# Reading a modelled minibinder interface on a bacterial heme-binding protein

The target is a heme-binding protein from bacteria, and the sequence shown may be one domain of it. The binder is a 64-residue minibinder made largely of helices.

Target sequence: MIRSIVLSASLLAATAVSAQDLPTAPYLPLDMAQKAAQAALDACAAEGYAVSVAVVERSGATKVLVKADNSGPHTTGSSIGKAFTSASLGRDTAGLANFIGENPQNDGLRDMDSRLVIQAGGLPVRIGGVLVAGIGVGGAPSGDIDATCARAGLDAIGAE

Starting binder sequence: MSEKVTRAEVKRVAESGDLFEFVAVYKRLVENNGLSGEQAFALFRSLNSDDVEEALAKYDEITS

The predicted pose of the binder on its target:
Amino acid sequence: MIRSIVLSASLLAATAVSAQDLPTAPYLPLDMAQKAAQAALDACAAEGYAVSVAVVERSGATKVLVKADNSGPHTTGSSIGKAFTSASLGRDTAGLANFIGENPQNDGLRDMDSRLVIQAGGLPVRIGGVLVAGIGVGGAPSGDIDATCARAGLDAIGAE
Amino acid sequence: MSEKVTRAEVKRVAESGDLFEFVAVYKRLVENNGLSGEQAFALFRSLNSDDVEEALAKYDEITS
């Protein structure tokens, strides 16, 4: 009885006495981020579009950037910005653009951080309902096509 | 001056999931709580996380 109580208390006390337990969060592993980026790139290429694809971590750090040979130089920045926006705000960048268009008084949303790019083509990456990253595509003829390519990337890894 | 954002309001707003309320809180954090744009954006990001405890922890960090 005393040894069982001490063992149980030792497990709990080891975490409580020296320091409070640190929060934990899941993250998107590199191999899943690479797979999503490649699948998005391939989906656009299958339709004849040369794009850049970025996956940005929840922290805002760029994890993957792939650029098709014939995509415009601006597509690296736009894909990163769309991915950063979706990773930060947990929403499709098309939906954010519509939110501003319907509510012009909230246009200041675009200016909250210089890394935000609120143009269609960015999607949040959720695994098991947890926001872990954003994916962004730039270089298709429209942001809606960019977003369709990004969704193929999410499908490839079973993300929502 | 009743418009400062409180910890209880951060909790309520985070639970709402409402982008209108998230933007309103951001504006008030800058205008009424005296946060820098960077501090207010950090809290705004945490409101969008789908994790209320992340938002509360960020509020506590910024206001400590």

All structures and outcomes described here were computed by a prediction model; none was measured at the bench.

The site on the target combined a greasy patch with a polar rim. Phe84, Leu89, Phe99, Leu109 and Met112 came from target helices, with Leu116 in a nearby loop. Around them lay Ser88, Asn106, Asp111 and Asp113, and the positively charged Arg58 and Arg91. In the starting model, binder helices 2 and 3 covered most of this surface. Binder Leu19, Phe20, Val23, Phe41 and Phe44 faced the greasy patch, while binder Arg45 and Glu54 met target Arg58 at the edge.

Each step below made one or more edits to the best design so far, called the parent.

## Step 1: F44Y

Phe44 sat on binder helix 3, against target Leu89, Leu109 and Met112. The edit kept the aromatic ring and added a hydroxyl group. The variant scored far below the parent, which stayed as it was. The model did not place the new tyrosine reliably, so its contacts cannot be read. A likely reason is that the added polar group sat poorly among three greasy target side chains.

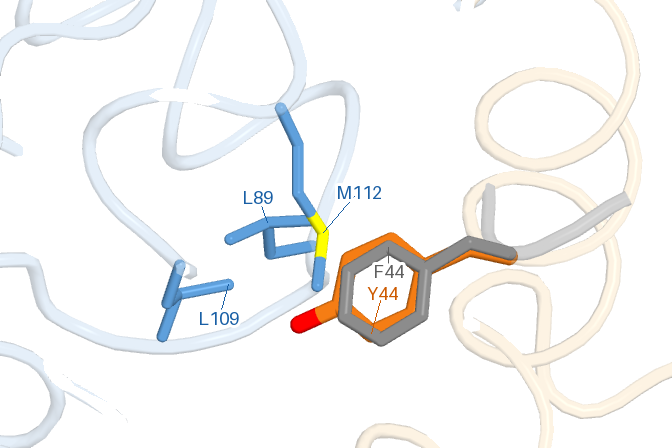
Binder F44Y, old side chain gray and new one orange, laid onto the earlier pose beside target Leu89, Leu109 and Met112 in blue. Dashes in these pictures mark polar contacts in a single prediction; the discussion ignores those that don't recur across predictions.

## Step 2: F41M

Phe41, also on binder helix 3, touched target Phe84, Met112, Asp113 and Leu116. Methionine is still greasy, but it is slimmer and has no ring. The parent was kept, because this edit scored far below it. Again the prediction gave no trustworthy position for the new side chain. The loss may reflect a poorer fill of the space the phenylalanine ring had occupied.

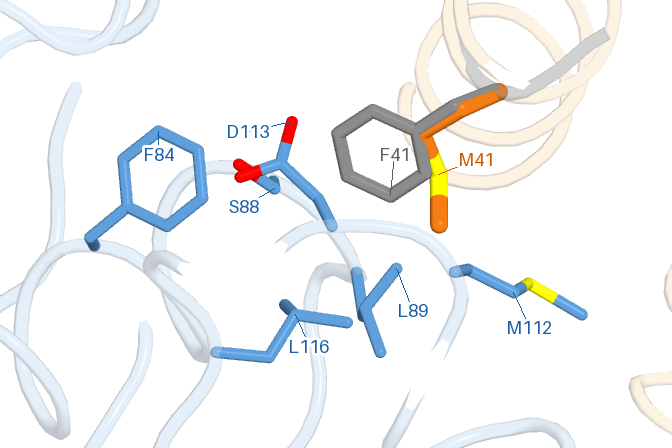
Binder F41M laid onto the earlier pose, with target Phe84, Ser88, Leu89, Met112, Asp113 and Leu116.

## Step 3: F20Q + R45H + E54N

Three binder positions changed together. Phe20 on helix 2 lay against target Phe99 and Asn103. Arg45 on helix 3 hydrogen-bonded to Ser88 and to the backbone of Arg58, and its own backbone also bonded to Arg58. Glu54 on helix 4 formed a salt bridge with Arg58. The triple variant came out far below the parent and was dropped. None of the three replacements was placed with confidence. E54N removed the charge that had paired with Arg58, which may have hurt, but the trial cannot divide the blame.

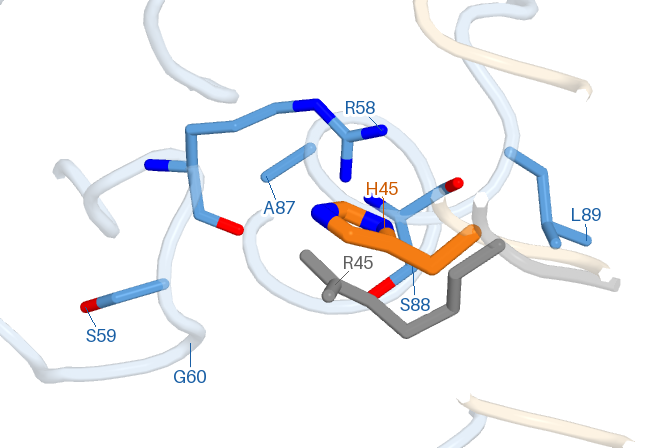
Binder R45H laid onto the earlier pose, near target Arg58, Ser59, Gly60, Ala87, Ser88 and Leu89.

## Step 4: R45H

Here the histidine edit was made alone. The parent's Arg45 held target Ser88 and the Arg58 backbone through its side chain, even though its positive charge lay close to that of Arg58. The score again fell far below the parent's, and arginine stayed. No dependable contacts were predicted for His45. Histidine is shorter than arginine, so it may not have been able to replace both side-chain hydrogen bonds.

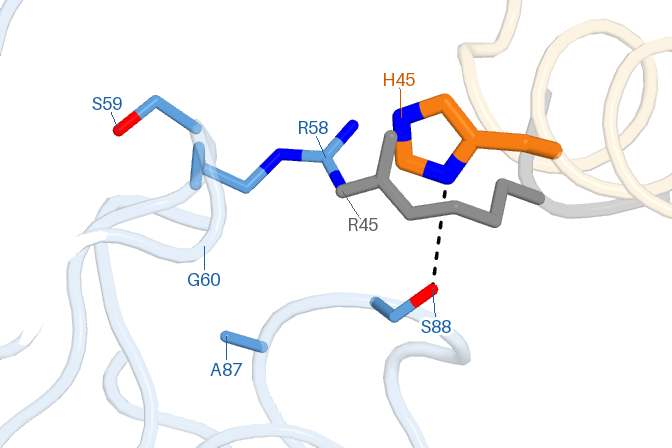
Binder R45H near target Arg58, Ser59, Gly60, Ala87 and Ser88.

## Step 5: R45D

The same arginine was now replaced by aspartate, which is short and negatively charged. On charge alone, this might seem a friendlier neighbor for target Arg58. Yet the variant scored far below the parent, which was retained. The position of Asp45 was too uncertain to interpret. The result suggests that an opposite charge could not make up for the lost length and hydrogen bonding of arginine.

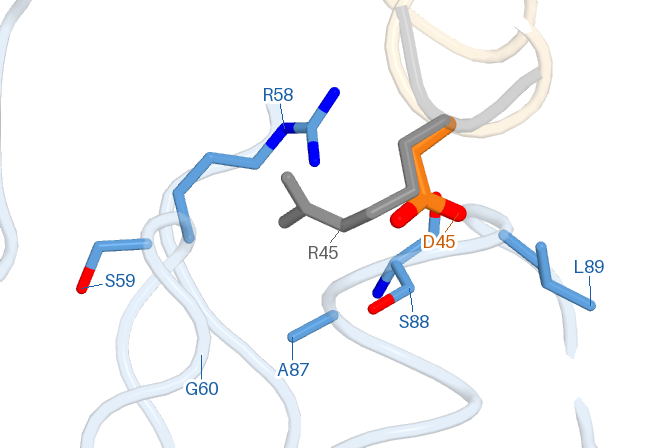
Binder R45D laid onto the earlier pose, near target Arg58, Ser59, Gly60, Ala87, Ser88 and Leu89.

## Step 6: G37K

Gly37, at binder helix 3, made no lasting contact with the target. Lysine gave this position a long, charged side chain. This design scored above its parent and became the new parent, so Lys37 was carried forward. The lysine side chain was predicted to hydrogen-bond to the backbone of target Asp111. That added polar contact, where glycine had no side chain to offer, probably accounts for at least part of the gain.

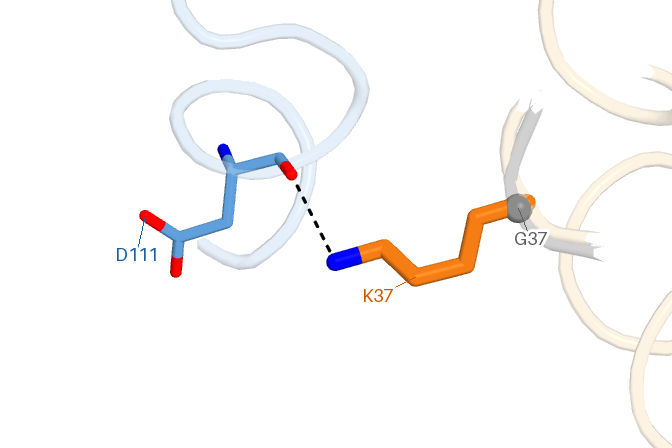
Binder G37K beside target Asp111.

## Step 7: L19M

Leu19, on binder helix 2, rested against target Arg91 and Phe99. Methionine kept the greasy character but traded a compact, branched side chain for a longer, flexible one. The outcome was far below the parent, so Leu19 remained. The model offered no reliable placement for Met19. The change in shape may matter, but the contacts do not explain so large a drop from so mild an edit.

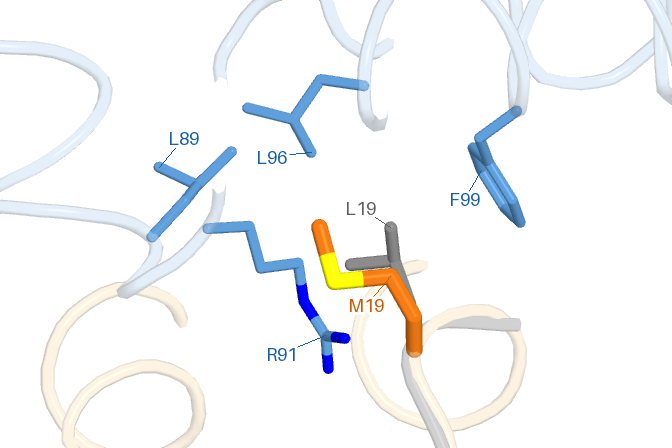
Binder L19M laid onto the earlier pose, with target Leu89, Arg91, Leu96 and Phe99.

## Step 8: F20N + F22M + N32V

All three edits fell on binder helix 2. In the parent, Phe20 lay against target Phe99, Phe22 only grazed Arg91, and Asn32 was away from the target. Together the edits scored above the parent, and all three were carried forward. Asn20 kept its contact with Phe99 and gained a hydrogen bond to Asn106, while Met22 still only grazed Arg91 and Val32 stayed clear. The unchanged binder residue Asn48 also picked up a hydrogen bond to Arg91. A small polar side chain plausibly suits the polar edge beside Phe99, though no single edit can claim the gain.

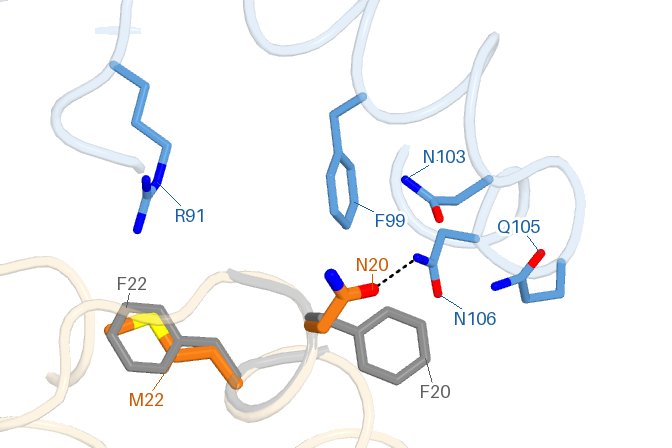
Binder F20N and F22M near target Arg91, Phe99, Asn103, Gln105 and Asn106.

## Step 9: A8E + M22Q + V32Q + F41L

Two of these binder positions, Ala8 and Val32, had no steady contact with the target. Met22 grazed Arg91, and Phe41 covered Phe84, Met112, Asp113 and Leu116. The combination scored far below the parent and was set aside. Gln22 did gain a hydrogen bond to Arg91, but Leu41 kept only Met112 and Asp113, and the backbone bond from binder Arg45 to Arg58 was lost. The smaller leucine probably covered less of the greasy patch, though four edits were made at once.

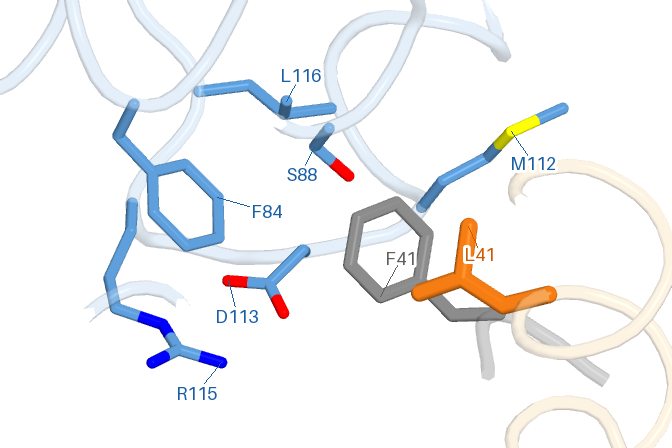
Binder F41L near target Phe84, Ser88, Met112, Asp113, Arg115 and Leu116.

## Step 10: F41M + R45Q + N48L + E54W

This set altered four binder residues that all touched the target. Phe41 covered the greasy patch, Arg45 bonded to Ser88 and Arg58, Asn48 touched Leu89 and hydrogen-bonded to Arg91, and Glu54 paired with Arg58. The variant landed far below the parent, which was unchanged. No replacement had a trustworthy position. F41M had already failed alone, so it may have contributed here; the effects of the other three edits cannot be separated.

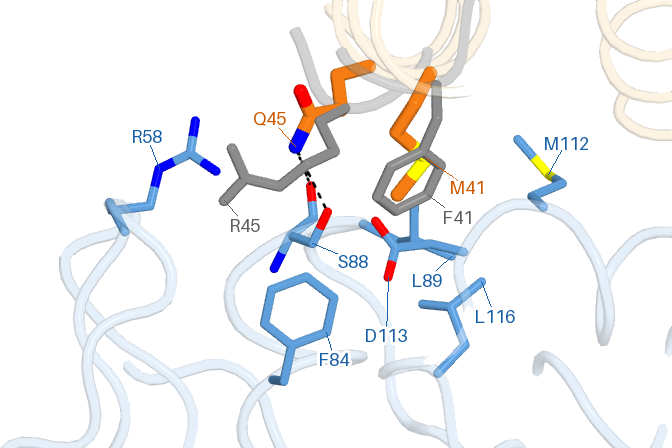
Binder F41M and R45Q near target Arg58, Phe84, Ser88, Leu89, Met112, Asp113 and Leu116.

## Step 11: V30I + D50G + Y59F + I62V

Val30, Tyr59 and Ile62 of the binder made no steady target contacts. Asp50, in a loop, did: it formed a salt bridge with Arg126, lay against it, and hydrogen-bonded to the backbone of Leu131. The four edits together scored above the parent, and all were carried forward. Gly50 made none of the old contacts, and the other three positions remained without any. The bonds from Asn20 to Asn106 and from the Arg45 backbone to Arg58 also disappeared. The contacts therefore do not explain the improvement, and its source among the four edits is unknown.

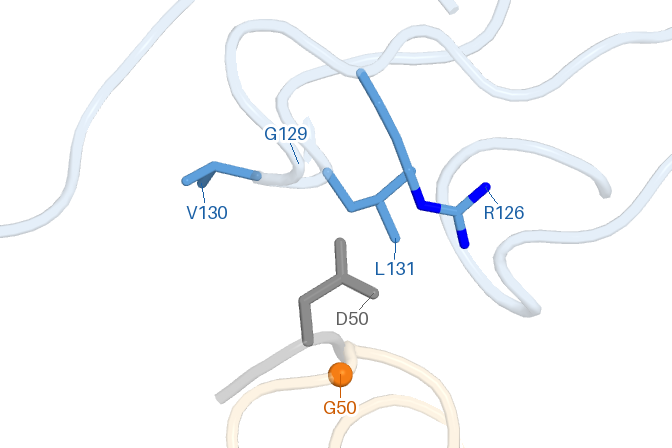
Binder D50G near target Arg126, Gly129, Val130 and Leu131.

## Step 12: L19R + R45F + E54D

Leu19 lay against target Arg91 and Phe99, the Arg45 side chain bonded to Ser88 and the Arg58 backbone, and Glu54 paired with Arg58. The edits put a positive charge near Arg91, a greasy ring near Arg58, and a shorter acid at position 54. The result was far below the parent, and none was kept. All three new side chains lacked a dependable placement. Repulsion between Arg19 and Arg91 is one plausible cause among several.

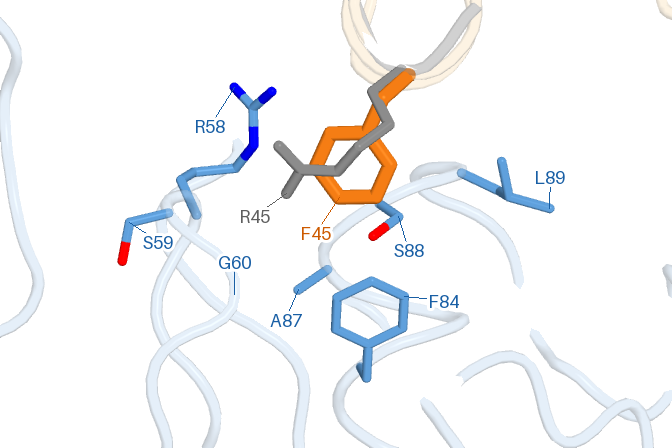
Binder R45F laid onto the earlier pose, near target Arg58, Ser59, Gly60, Phe84, Ala87, Ser88 and Leu89.

## Step 13: V23P + F41W + R45K

Val23, on binder helix 2, touched target Phe99 and Met112. Phe41 and Arg45 held the places already described. The edits brought in proline, a bulkier aromatic, and a lysine that kept arginine's charge. This variant too scored far below the parent, which carried on unaltered. The new side chains could not be placed with confidence. Proline commonly disrupts helices, so V23P may have disturbed the binder itself, which leaves the tryptophan and lysine edits without a clear verdict.

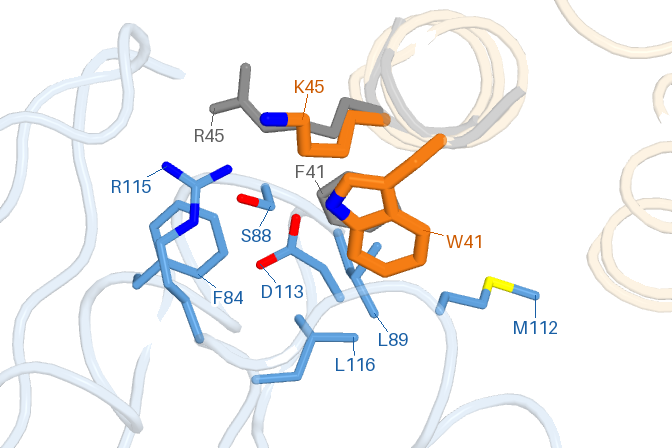
Binder F41W and R45K laid onto the earlier pose, near target Phe84, Ser88, Leu89, Met112, Asp113, Arg115 and Leu116.

## Step 14: K37G + N48G + S49E + A55V

Lys37 bonded to the backbone of target Asp111, and Asn48 reached Leu89 and Arg91. Ser49 had slight contact with Arg58 and Leu131, and Ala55 had none. The combined variant scored far below the parent, so Lys37, Asn48, Ser49 and Ala55 all stayed. The two glycines made no steady contacts. Glu49 lay against Arg58, but the salt bridge from binder Glu54 to Arg58 was gone, as was the contact between Phe41 and Phe84. Losing the side chains at 37 and 48 is a reasonable suspect, though not an isolated one.

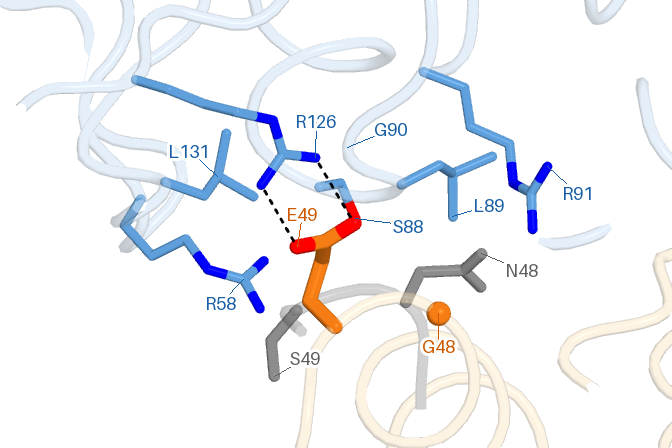
Binder N48G and S49E near target Arg58, Ser88, Leu89, Gly90, Arg91, Arg126 and Leu131.

## Step 15: L19F + K37V + F41L + F44L

Three of these edits exchanged one greasy residue for another: Leu19 against Arg91 and Phe99, Phe41 against Phe84, Met112, Asp113 and Leu116, and Phe44 against Leu89, Leu109 and Met112. The fourth replaced Lys37, which bonded to the Asp111 backbone. The variant finished far below the parent and was discarded. The predicted positions were too unsure to yield contacts. Valine cannot hydrogen-bond through its side chain as Lys37 did, but the greasy swaps may have cost as much or more.

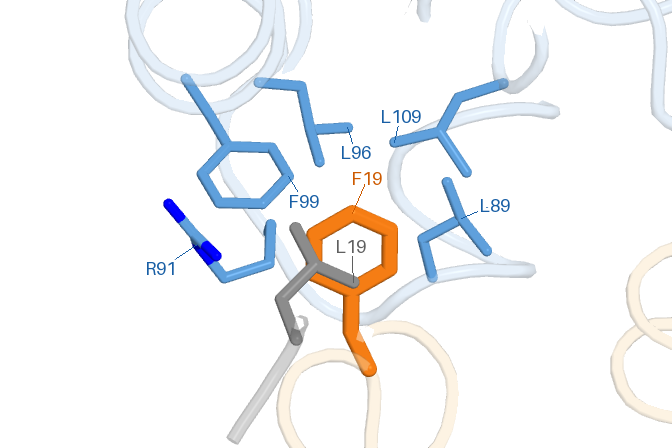
Binder L19F near target Leu89, Arg91, Leu96, Phe99 and Leu109.

## Step 16: Y26W + F41Y + E54G

Tyr26, on binder helix 2, lay against target Met112. Phe41 covered its greasy pocket, and Glu54 paired with Arg58. With all three changed, the score was far below the parent's, and the parent stood. Trp26 still touched Met112. Tyr41 gained a hydrogen bond to Ser88 and contact with Leu89, but lost Phe84, while Gly54 touched nothing. Hydrogen bonds appeared from Asn20 to Asn106 and from Lys27 to the Gln105 backbone, and the one from the Gly17 backbone to Arg91 vanished. The missing negative charge opposite Arg58 may have outweighed the new contacts.

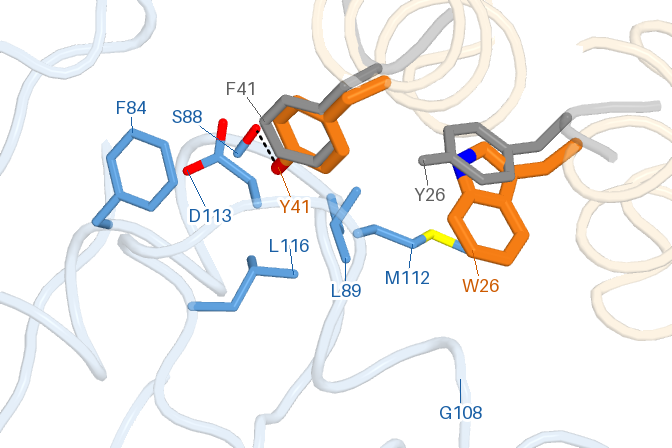
Binder F41Y and Y26W near target Phe84, Ser88, Leu89, Gly108, Met112, Asp113 and Leu116.

## Step 17: S49R

Ser49, on binder helix 3, made only slight contact with target Arg58 and Leu131. Arginine was far larger and added a positive charge. The variant scored below the parent, a plain drop rather than a drastic one, and Ser49 was kept. Arg49 had more contacts than serine: it hydrogen-bonded to the Arg58 backbone and lay against Arg58, Ser88 and Leu131. It also brought its charge close to that of Arg58, and this repulsion may have cancelled the benefit.

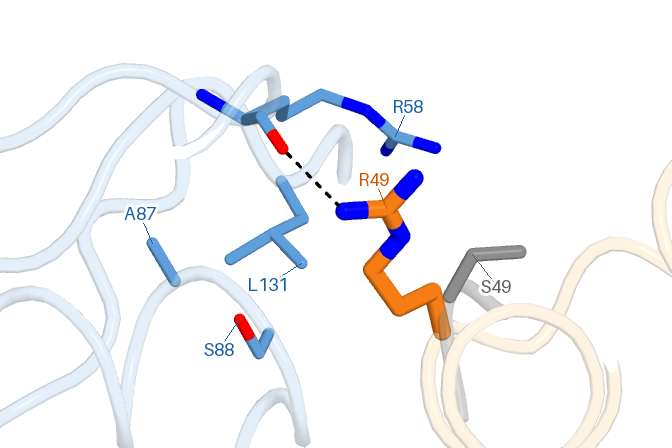
Binder S49R near target Arg58, Ala87, Ser88 and Leu131.

## Step 18: G17L + Y26F + R45F

The backbone of Gly17, in a binder loop, hydrogen-bonded to target Arg91. Tyr26 lay against Met112, and Arg45 bonded to Ser88 and the Arg58 backbone. The variant scored far below the parent, which was left in place. Leu17 kept the backbone bond and Phe26 kept Met112. Phe45 still lay against Arg58 and Ser88, but without hydrogen bonds. Phe41 lost Phe84 and Leu116, and the salt bridge from Glu54 to Arg58 was absent. The loss of arginine's polar bonds is a likely contributor.

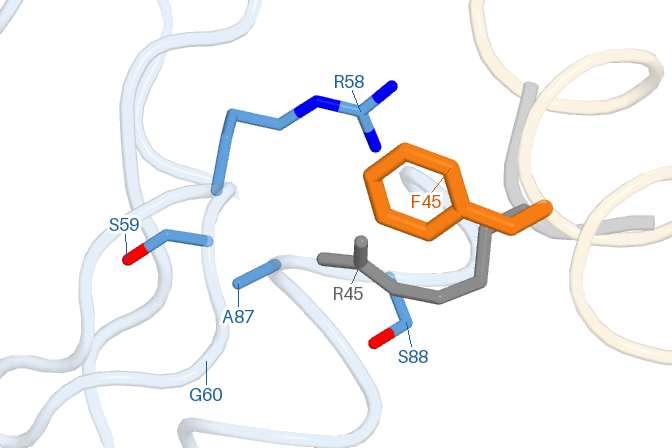
Binder R45F near target Arg58, Ser59, Gly60, Ala87 and Ser88.

## The best design

The best design was the one reached at step 11. It carried G37K, F20N + F22M + N32V and V30I + D50G + Y59F + I62V, and it scored far above the start. Its predicted interface was confident.

Final binder sequence: MSEKVTRAEVKRVAESGDLNEMVAVYKRLIEVNGLSKEQAFALFRSLNSGDVEEALAKFDEVTS

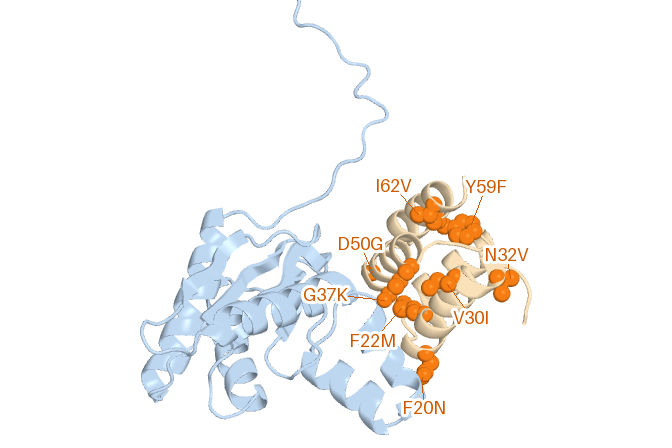
The whole final complex, target pale blue and binder pale orange, with the side chains that differ from the start as orange spheres.

## What this target wants from a binder

The predictions favor a greasy core on binder helices 2 and 3. Phe44 belongs against Leu89, Leu109 and Met112, and Phe41 against Phe84, Met112, Asp113 and Leu116. Tyrosine at 44 and methionine at 41 each failed alone, and the other replacements failed in company. Leu19 is similarly demanding beside Arg91 and Phe99, since even methionine was heavily penalized.

At the rim, position 45 calls for arginine, which is long and able to hydrogen-bond to Ser88 and the Arg58 backbone. Histidine and aspartate failed alone; glutamine, lysine and phenylalanine failed only in combinations. Glu54 gives Arg58 a negative partner. Every set that replaced it scored far lower, but it was never tested alone. Lysine at 37, reaching the Asp111 backbone, is the clearest single gain. Asn48, touching Leu89 and Arg91, looks worth keeping, with less certainty.

Position 20 can be polar: asparagine appeared in an improved set, although glutamine appeared in a poor one. The predictions advise against adding positive charge at 49 near Arg58, and against trimming or reshaping the greasy core. They also warn against counting contacts alone: Arg49 gained several and scored lower, while the set containing D50G lost several and scored higher.